An arginine on a short helix is the most distinctive residue of the site examined here, on the clamp loader small subunit of Shirahamavirus PTm1. The binder is an antibody Fv. All structures and binding effects described below are computed, and none has been measured.

Target sequence: MNNQNELIDQIDYFPFLRAFWSTDGTYERLTNRAKQAHIRNLWQLLSRDQPQIMQMLNKEYNVAVMDAIHEASKHANRQPQYCYIKARPKNSKTLDRIKKFSPWVVNEFRTSNNLDLKDYEFFCDIEPDLVIASMDAIEKTLQQVKKPKKTKR

Starting binder: VH: EVQLQQPGPVLVKPGASVRMSCKASGYTFTQYDLNWVKQSHGKSLEWIGIIYTDYKKAKYNQKFKGKATLTVDTSSSTAYMELNSLTSEDSAVYYCTRFPEGGYNEDGKDYWGQGTSVTVSS VL: DVVLTQTPLSLPVNIGDQASISCKSTKSLLAGNGNNYLDWYLQKPGQSPQLLIYLGSNRASGVPDRFSGSGSGTDFTLKISRVEAEDLGVYYCFQDRVGYTFGSGTKLEIK

Modelled complex:
Amino acid sequence: MNNQNELIDQIDYFPFLRAFWSTDGTYERLTNRAKQAHIRNLWQLLSRDQPQIMQMLNKEYNVAVMDAIHEASKHANRQPQYCYIKARPKNSKTLDRIKKFSPWVVNEFRTSNNLDLKDYEFFCDIEPDLVIASMDAIEKTLQQVKKPKKTKR
Amino acid sequence: EVQLQQPGPVLVKPGASVRMSCKASGYTFTQYDLNWVKQSHGKSLEWIGIIYTDYKKAKYNQKFKGKATLTVDTSSSTAYMELNSLTSEDSAVYYCTRFPEGGYNEDGKDYWGQGTSVTVSS
Amino acid sequence: DVVLTQTPLSLPVNIGDQASISCKSTKSLLAGNGNNYLDWYLQKPGQSPQLLIYLGSNRASGVPDRFSGSGSGTDFTLKISRVEAEDLGVYYCFQDRVGYTFGSGTKLEIK
């Protein structure tokens, strides 16, 4: 079983969220370091709909609380993915910005974060500002690479 | 208060092995990973590897695979590094360190041992 | 593999001068959570390294406000607004987004 059980100590935020709500074993391969990097963002995200989590967290066992929530999500009476969080209505400015990204920017964002279309749409709902910021950065980089250089004068 | 204690200087012969300790105190040992860093005299810092204290597993810089072995004893809150087949190129100061966590869980604090100086000479 | 290139390698200054050190990465250090995974360390003579700046621009606990970090993605700068004698030593940038890499170091020394 080559590298399937290898520990993951560095993971970006969106792949981390995907792993948190996944049942494919990826979350169980994450080290404490990998989880610690994202605990505040995840905690803030979950506390929007689950305010009791605010009362449970402290610095010494934040990871244990998140591990327990991950385990509980596997036993929900519906698909476990994206439990304990509700999609948020986006304001019209946010919706307009998201719709204006080119398919190439969206594809690069999805590919670099290993997201299928369903994951992408959900993350646009729950973390729209971070998704927009990531895609803005990708768009800026692609524009810099594709800017024509004046080779004639 | 968080402390990482390392032993003082050691003198070893080529071909031997050395095992050095890093005793942690002031925090829950298994909640943070430990890193090892090499600094040869007059040279930059090199990352050797990380020991995942909860899992008792290590990941290494490719340059140090086969040279360094990282282990832990969680009951004594102590990490160990063993260097084998020592040569003069292994003469360096070796630090254990708890890097600042790359997320929101820390107030931007790092902790370093004082370093163990290893001198390999005939 | 990420390479961090620091410039200059040696930076002679007078006390009170401004100092500026560059660190360039071969890969972007900006993650999806909006953080840049680039730290700055100072190693004073005879001491262990100590953290100055984390996540691109945040001062570590106890670090004077004359130190500032800036930049994003692949280009980062550490600035010291007024160099003091206690600032002398070797400065390293460090990244932990893709593997773990130290820069080559910049020695800050008196002219």

The prefixes H: and L: mark the binder's heavy and light chains, and unprefixed residues belong to the target. Numbering is sequential along each chain. The starting binder, which serves as the initial running best, cannot be placed reliably on the target.

The first design carries H:p.Gly103Leu in CDR-H3, where the glycine has no assignable contacts. Predicted affinity after the mutation is reduced. The binding mode remains uncertain, so contacts offer no explanation.

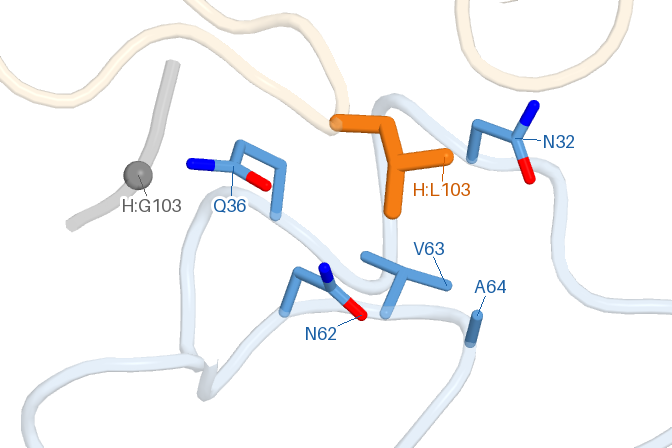
H:p.Gly103Leu near target Asn32, Gln36 and Val63, with the old side chain gray, the new one orange and target residues blue. Each close-up shows one of several predicted models, with close polar atoms joined by dashes; only those that persist from model to model count as bonds in the text.

H:p.Gly103Tyr puts an aromatic ring at the same position. Swapped into the running best, it impairs predicted binding, and the placement is still unresolved. Leucine and tyrosine both restrict a backbone that glycine leaves flexible, which may be their shared cost.

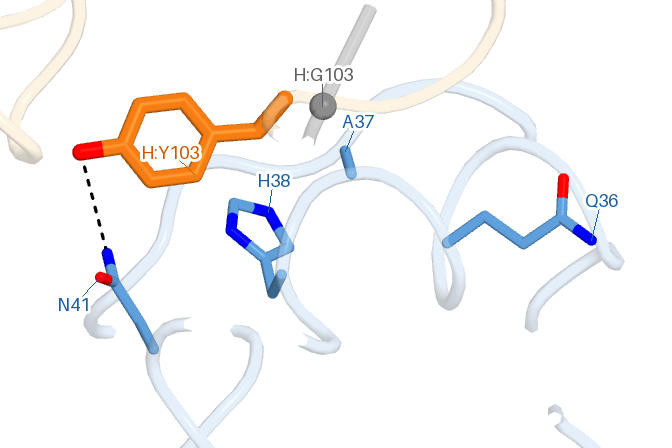
H:p.Gly103Tyr with target Gln36, Ala37, His38 and Asn41.

The binder is next changed by L:p.Gly32Arg, at a CDR-L1 glycine that also lacks a defined partner. What follows for predicted binding is impairment. No dependable complex emerges to show why.

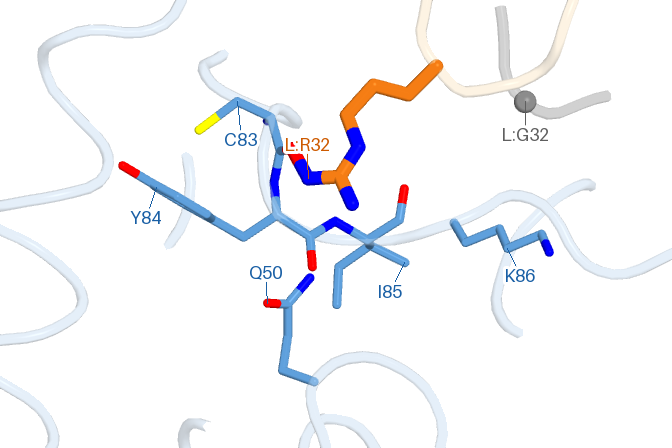
L:p.Gly32Arg with target Gln50, Tyr84 and Lys86.

H:p.Gly102Gln replaces another CDR-H3 glycine with no known contacts. It amounts to a large upgrade in predicted binding. The binder now adopts a defined position, with H:Gln102 resting against Ala37. A side chain here plausibly gives the loop a foothold on the target helix. This design becomes the running best.

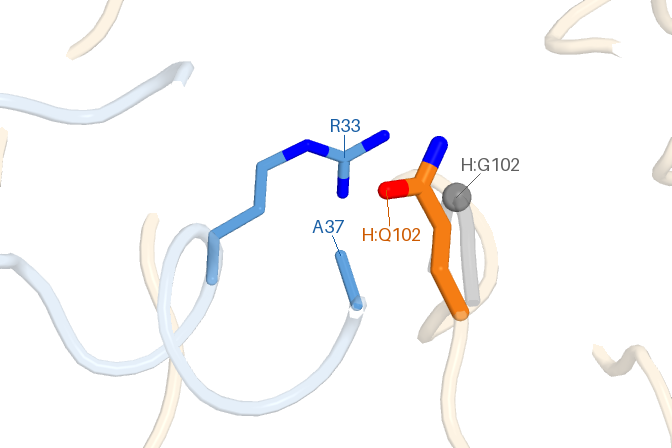
H:p.Gly102Gln with target Arg33 and Ala37.

H:p.Glu101Tyr alters the adjacent residue, a glutamate that only grazes Gln36. It leaves the modelled hold on the target tighter than that of the running best. The tyrosine lightly contacts Asn32, Arg33 and Gln36, the backbones of H:Gly103 and H:Tyr104 gain hydrogen bonds to Gln36, and H:Tyr104 moves from Arg40 to Asn32. H:Gln102 loses its packing against Ala37, as does L:Tyr100 against Gln10. The benefit probably comes from reseating the loop more than from the ring's own contacts. The mutation is carried forward.

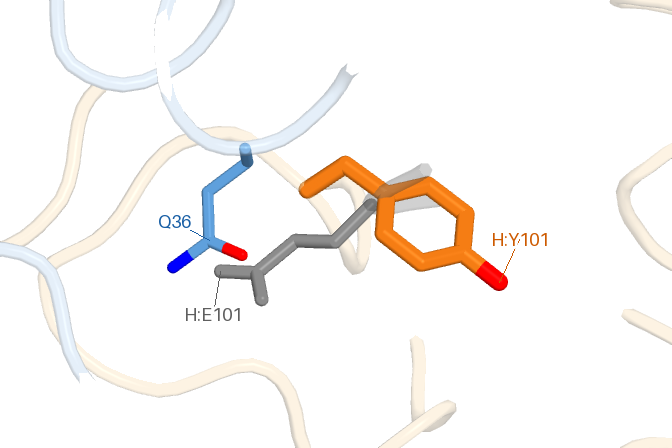
H:p.Glu101Tyr with target Gln36.

H:p.Gln31Glu adds a negative charge in CDR-H1, where the glutamine brushes Asn32. Predicted affinity after the mutation is sharply reduced. The new residue's backbone hydrogen-bonds to Asn32, and H:Tyr101 and L:Tyr100 pack more closely. However, H:Gly103 loses its bond to Gln36, H:Gln102 leaves Arg33, and H:Tyr104 leaves Asn32. The disturbance of CDR-H3 may outweigh the gains.

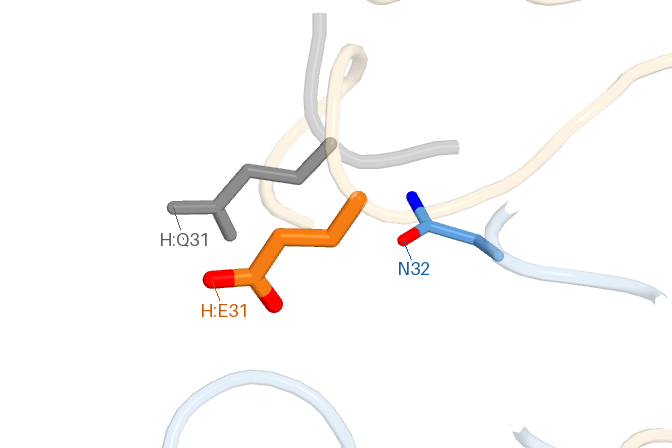
H:p.Gln31Glu with target Asn32.

The next design combines H:p.Tyr52Asp, L:p.Gly32Glu and L:p.Asn33Thr. In CDR-H2, H:Tyr52 lies against Leu7, Asp9 and Thr31 and hydrogen-bonds to Asp9. The backbone of L:Gly32 bonds to Asp12, while L:Asn33 contacts Tyr13 and forms hydrogen bonds with Ala37, His38 and Asn41. Swapped into the running best, the set severely impairs predicted binding, and the binder loses its defined position. Placing carboxylates near Asp9 and Asp12 is a plausible cause, but this design cannot separate the mutations.

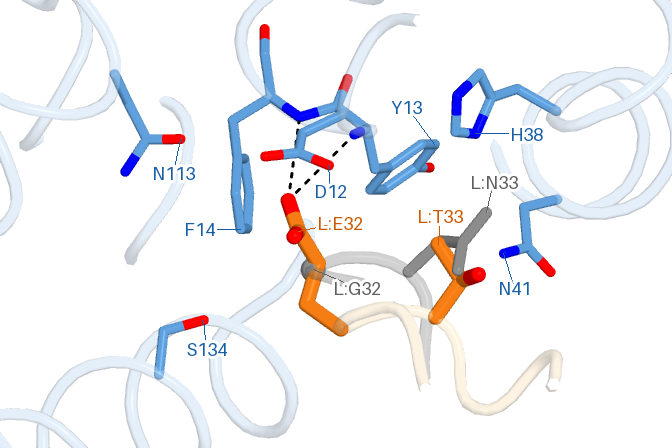
L:p.Gly32Glu and L:p.Asn33Thr with target Asp12, Tyr13, His38 and Asn41.

The binder is then changed by L:p.Val98Tyr, at a CDR-L3 valine in marginal contact with Gln10. What follows for predicted binding is essentially no net effect. The tyrosine meets Gln10 just as lightly, suggesting that the extra bulk points away from the interface. The valine is kept.

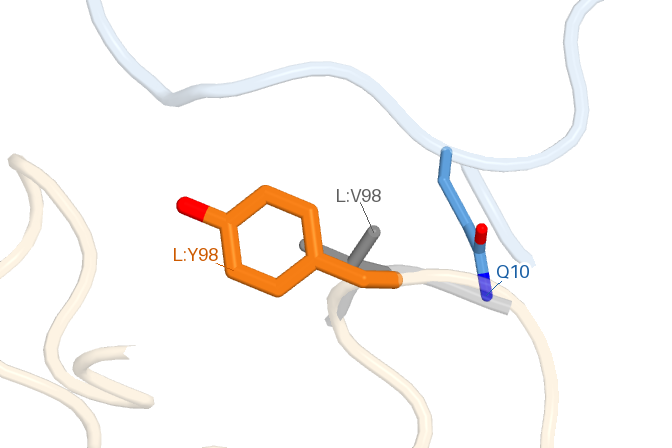
L:p.Val98Tyr with target Gln10.

H:p.Tyr52Asp is now made alone, removing the ring that meets Leu7, Asp9 and Thr31. It is a large downgrade in predicted binding, and the complex again becomes indeterminate. Aspartate probably cannot cover the same surface, and it offers Asp9 a like charge in place of a hydrogen-bond donor. This mutation could by itself account for the earlier combined result, which leaves the effects of its light-chain companions unknown.

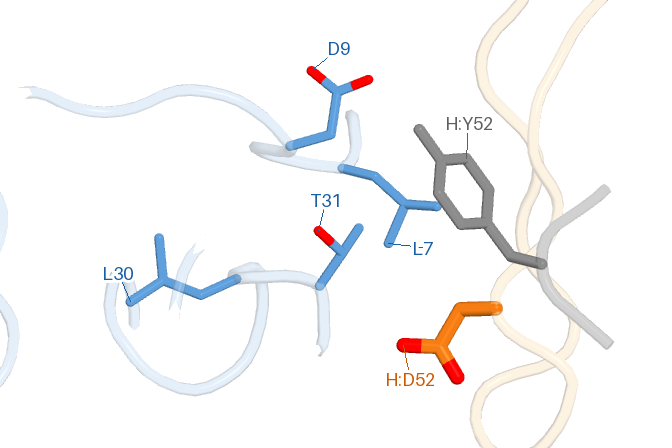
H:p.Tyr52Asp with target Leu7, Asp9, Leu30 and Thr31.

L:p.Gly99Pro replaces a CDR-L3 glycine whose backbone hydrogen-bonds to Gln10. It leaves the modelled hold far looser. The proline makes no lasting contact, and the bonds from L:Asp96 to Gln10, L:Tyr100 to Asp9 and L:Gly32 to Asp12 disappear. New contacts by H:Tyr55, H:Lys59 and L:Arg97 do not compensate. Proline lacks an amide hydrogen and constrains the backbone, so it likely distorts the loop that faces this stretch of the target.

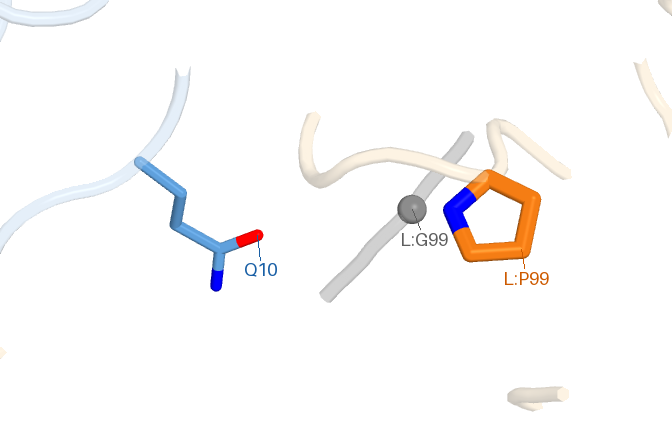
L:p.Gly99Pro with target Gln10.

L:p.Gly34Asp changes a CDR-L1 glycine that skims Leu130. Predicted affinity after the mutation is reduced. The aspartate finds no stable partner, although H:Tyr55 gains hydrogen bonds to the backbones of Glu28 and Leu30. A charge may be poorly suited beside the nonpolar leucine, or the turn may need glycine.

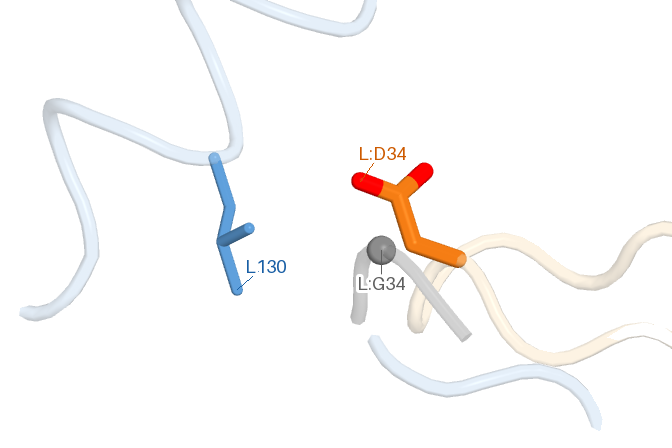
L:p.Gly34Asp with target Leu130.

L:p.Arg97Val removes the CDR-L3 arginine that forms a salt bridge with Asp12. Swapped into the running best, it greatly impairs predicted binding. No reliable binding mode survives. Valine is short and uncharged, and the result suggests that the ion pair helps to anchor the light chain.

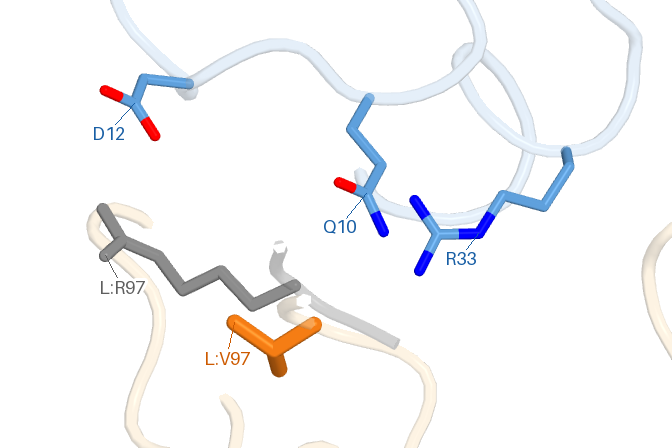
L:p.Arg97Val with target Gln10, Asp12 and Arg33.

The binder is next changed by H:p.Tyr101Asp, H:p.Gly103Arg and L:p.Asn33Ser together. H:Tyr101 lightly contacts Asn32, Arg33 and Gln36, the H:Gly103 backbone bonds to Gln36, and L:Asn33 sits among Tyr13, Ala37, His38 and Asn41. What follows for predicted binding is severe impairment, with no settled placement. The design returns an acid to H:101, fills H:103 and shortens the side chain at L:33. Any of these could contribute, and none is isolated.

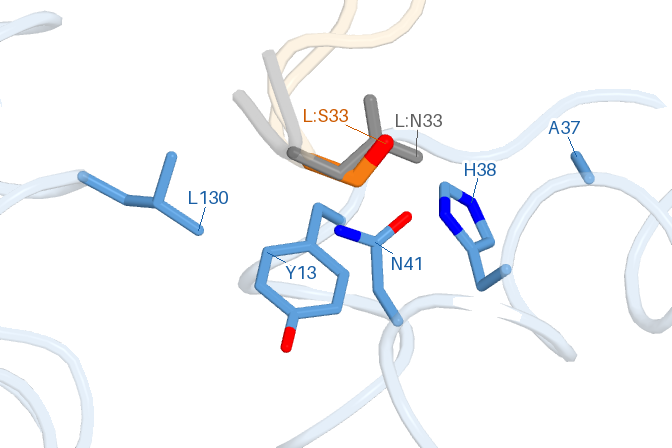
L:p.Asn33Ser with target Tyr13, Ala37, His38 and Asn41.

Another design combines H:p.Tyr32Phe, H:p.Tyr104Lys and L:p.Leu38Phe. Neither H:Tyr32 nor L:Leu38 contacts the target consistently, whereas H:Tyr104 lies against Asn32 and Val63 and bonds through its backbone to Gln36 and Val63. The set is an upgrade in predicted binding. H:Lys104 now rests against Lys59 and Tyr61, H:Phe32 grazes Asn32, and L:Phe38 stays out of contact. H:Tyr101 packs against Gln36, and H:Gln102 shifts from Arg33 to Ala37, bonding to its backbone. The bonds from H:Gly103 to Gln36 and H:Asn105 to Asn62 are lost. A better seating of CDR-H3 may explain the gain, but no single mutation can be credited. All three are retained.

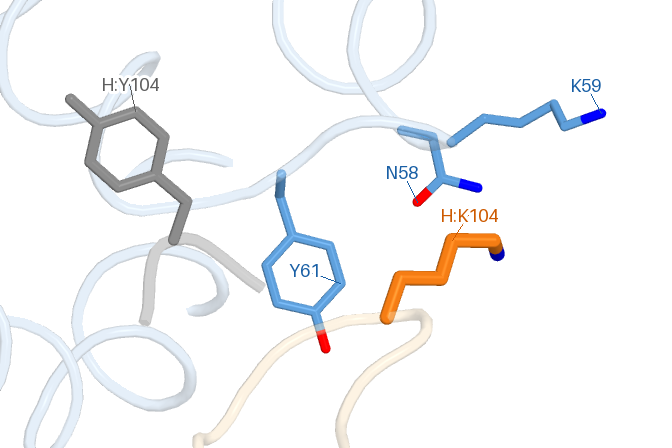
H:p.Tyr104Lys with target Asn58, Lys59 and Tyr61.

This design is the best overall, differing from the start by H:p.Tyr32Phe, H:p.Glu101Tyr, H:p.Gly102Gln, H:p.Tyr104Lys and L:p.Leu38Phe. It is predicted to bind far better than the starting binder, although its interface is modelled with only moderate confidence.

Final binder: VH: EVQLQQPGPVLVKPGASVRMSCKASGYTFTQFDLNWVKQSHGKSLEWIGIIYTDYKKAKYNQKFKGKATLTVDTSSSTAYMELNSLTSEDSAVYYCTRFPYQGKNEDGKDYWGQGTSVTVSS VL: DVVLTQTPLSLPVNIGDQASISCKSTKSLLAGNGNNYFDWYLQKPGQSPQLLIYLGSNRASGVPDRFSGSGSGTDFTLKISRVEAEDLGVYYCFQDRVGYTFGSGTKLEIK

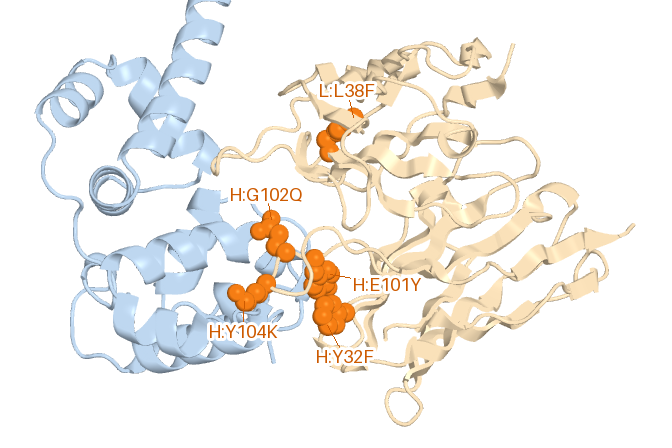
The final complex, with the target pale blue, the binder pale orange and side chains that differ from the start shown as orange spheres.

The predictions favor a binder that engages both the target's acidic N-terminal loop and the helical stretch from Asn32 to Asn41. At the loop, they favor an aromatic hydrogen-bond donor at H:52 against Leu7 and Asp9, a positive side chain at L:97 for Asp12, and glycine at L:99 beside Gln10. In the final model, H:Lys59 and L:Tyr100 also engage Asp9.

Along the helical stretch, the predictions favor glutamine at H:102 against Ala37 and tyrosine at H:101 against Asn32 and Gln36. Acidic side chains have a place where they meet arginines, as L:Asp96 does at Arg33 and H:Asp107 at Arg40, and the amide of L:Asn33 suits His38 and Asn41. These last roles rest on modelled contacts and are not tested singly. The predictions disfavor acids at H:31, H:52 and L:34, proline at L:99, loss of the arginine at L:97 and, on evidence from poorly defined complexes, large side chains at H:103 and L:32.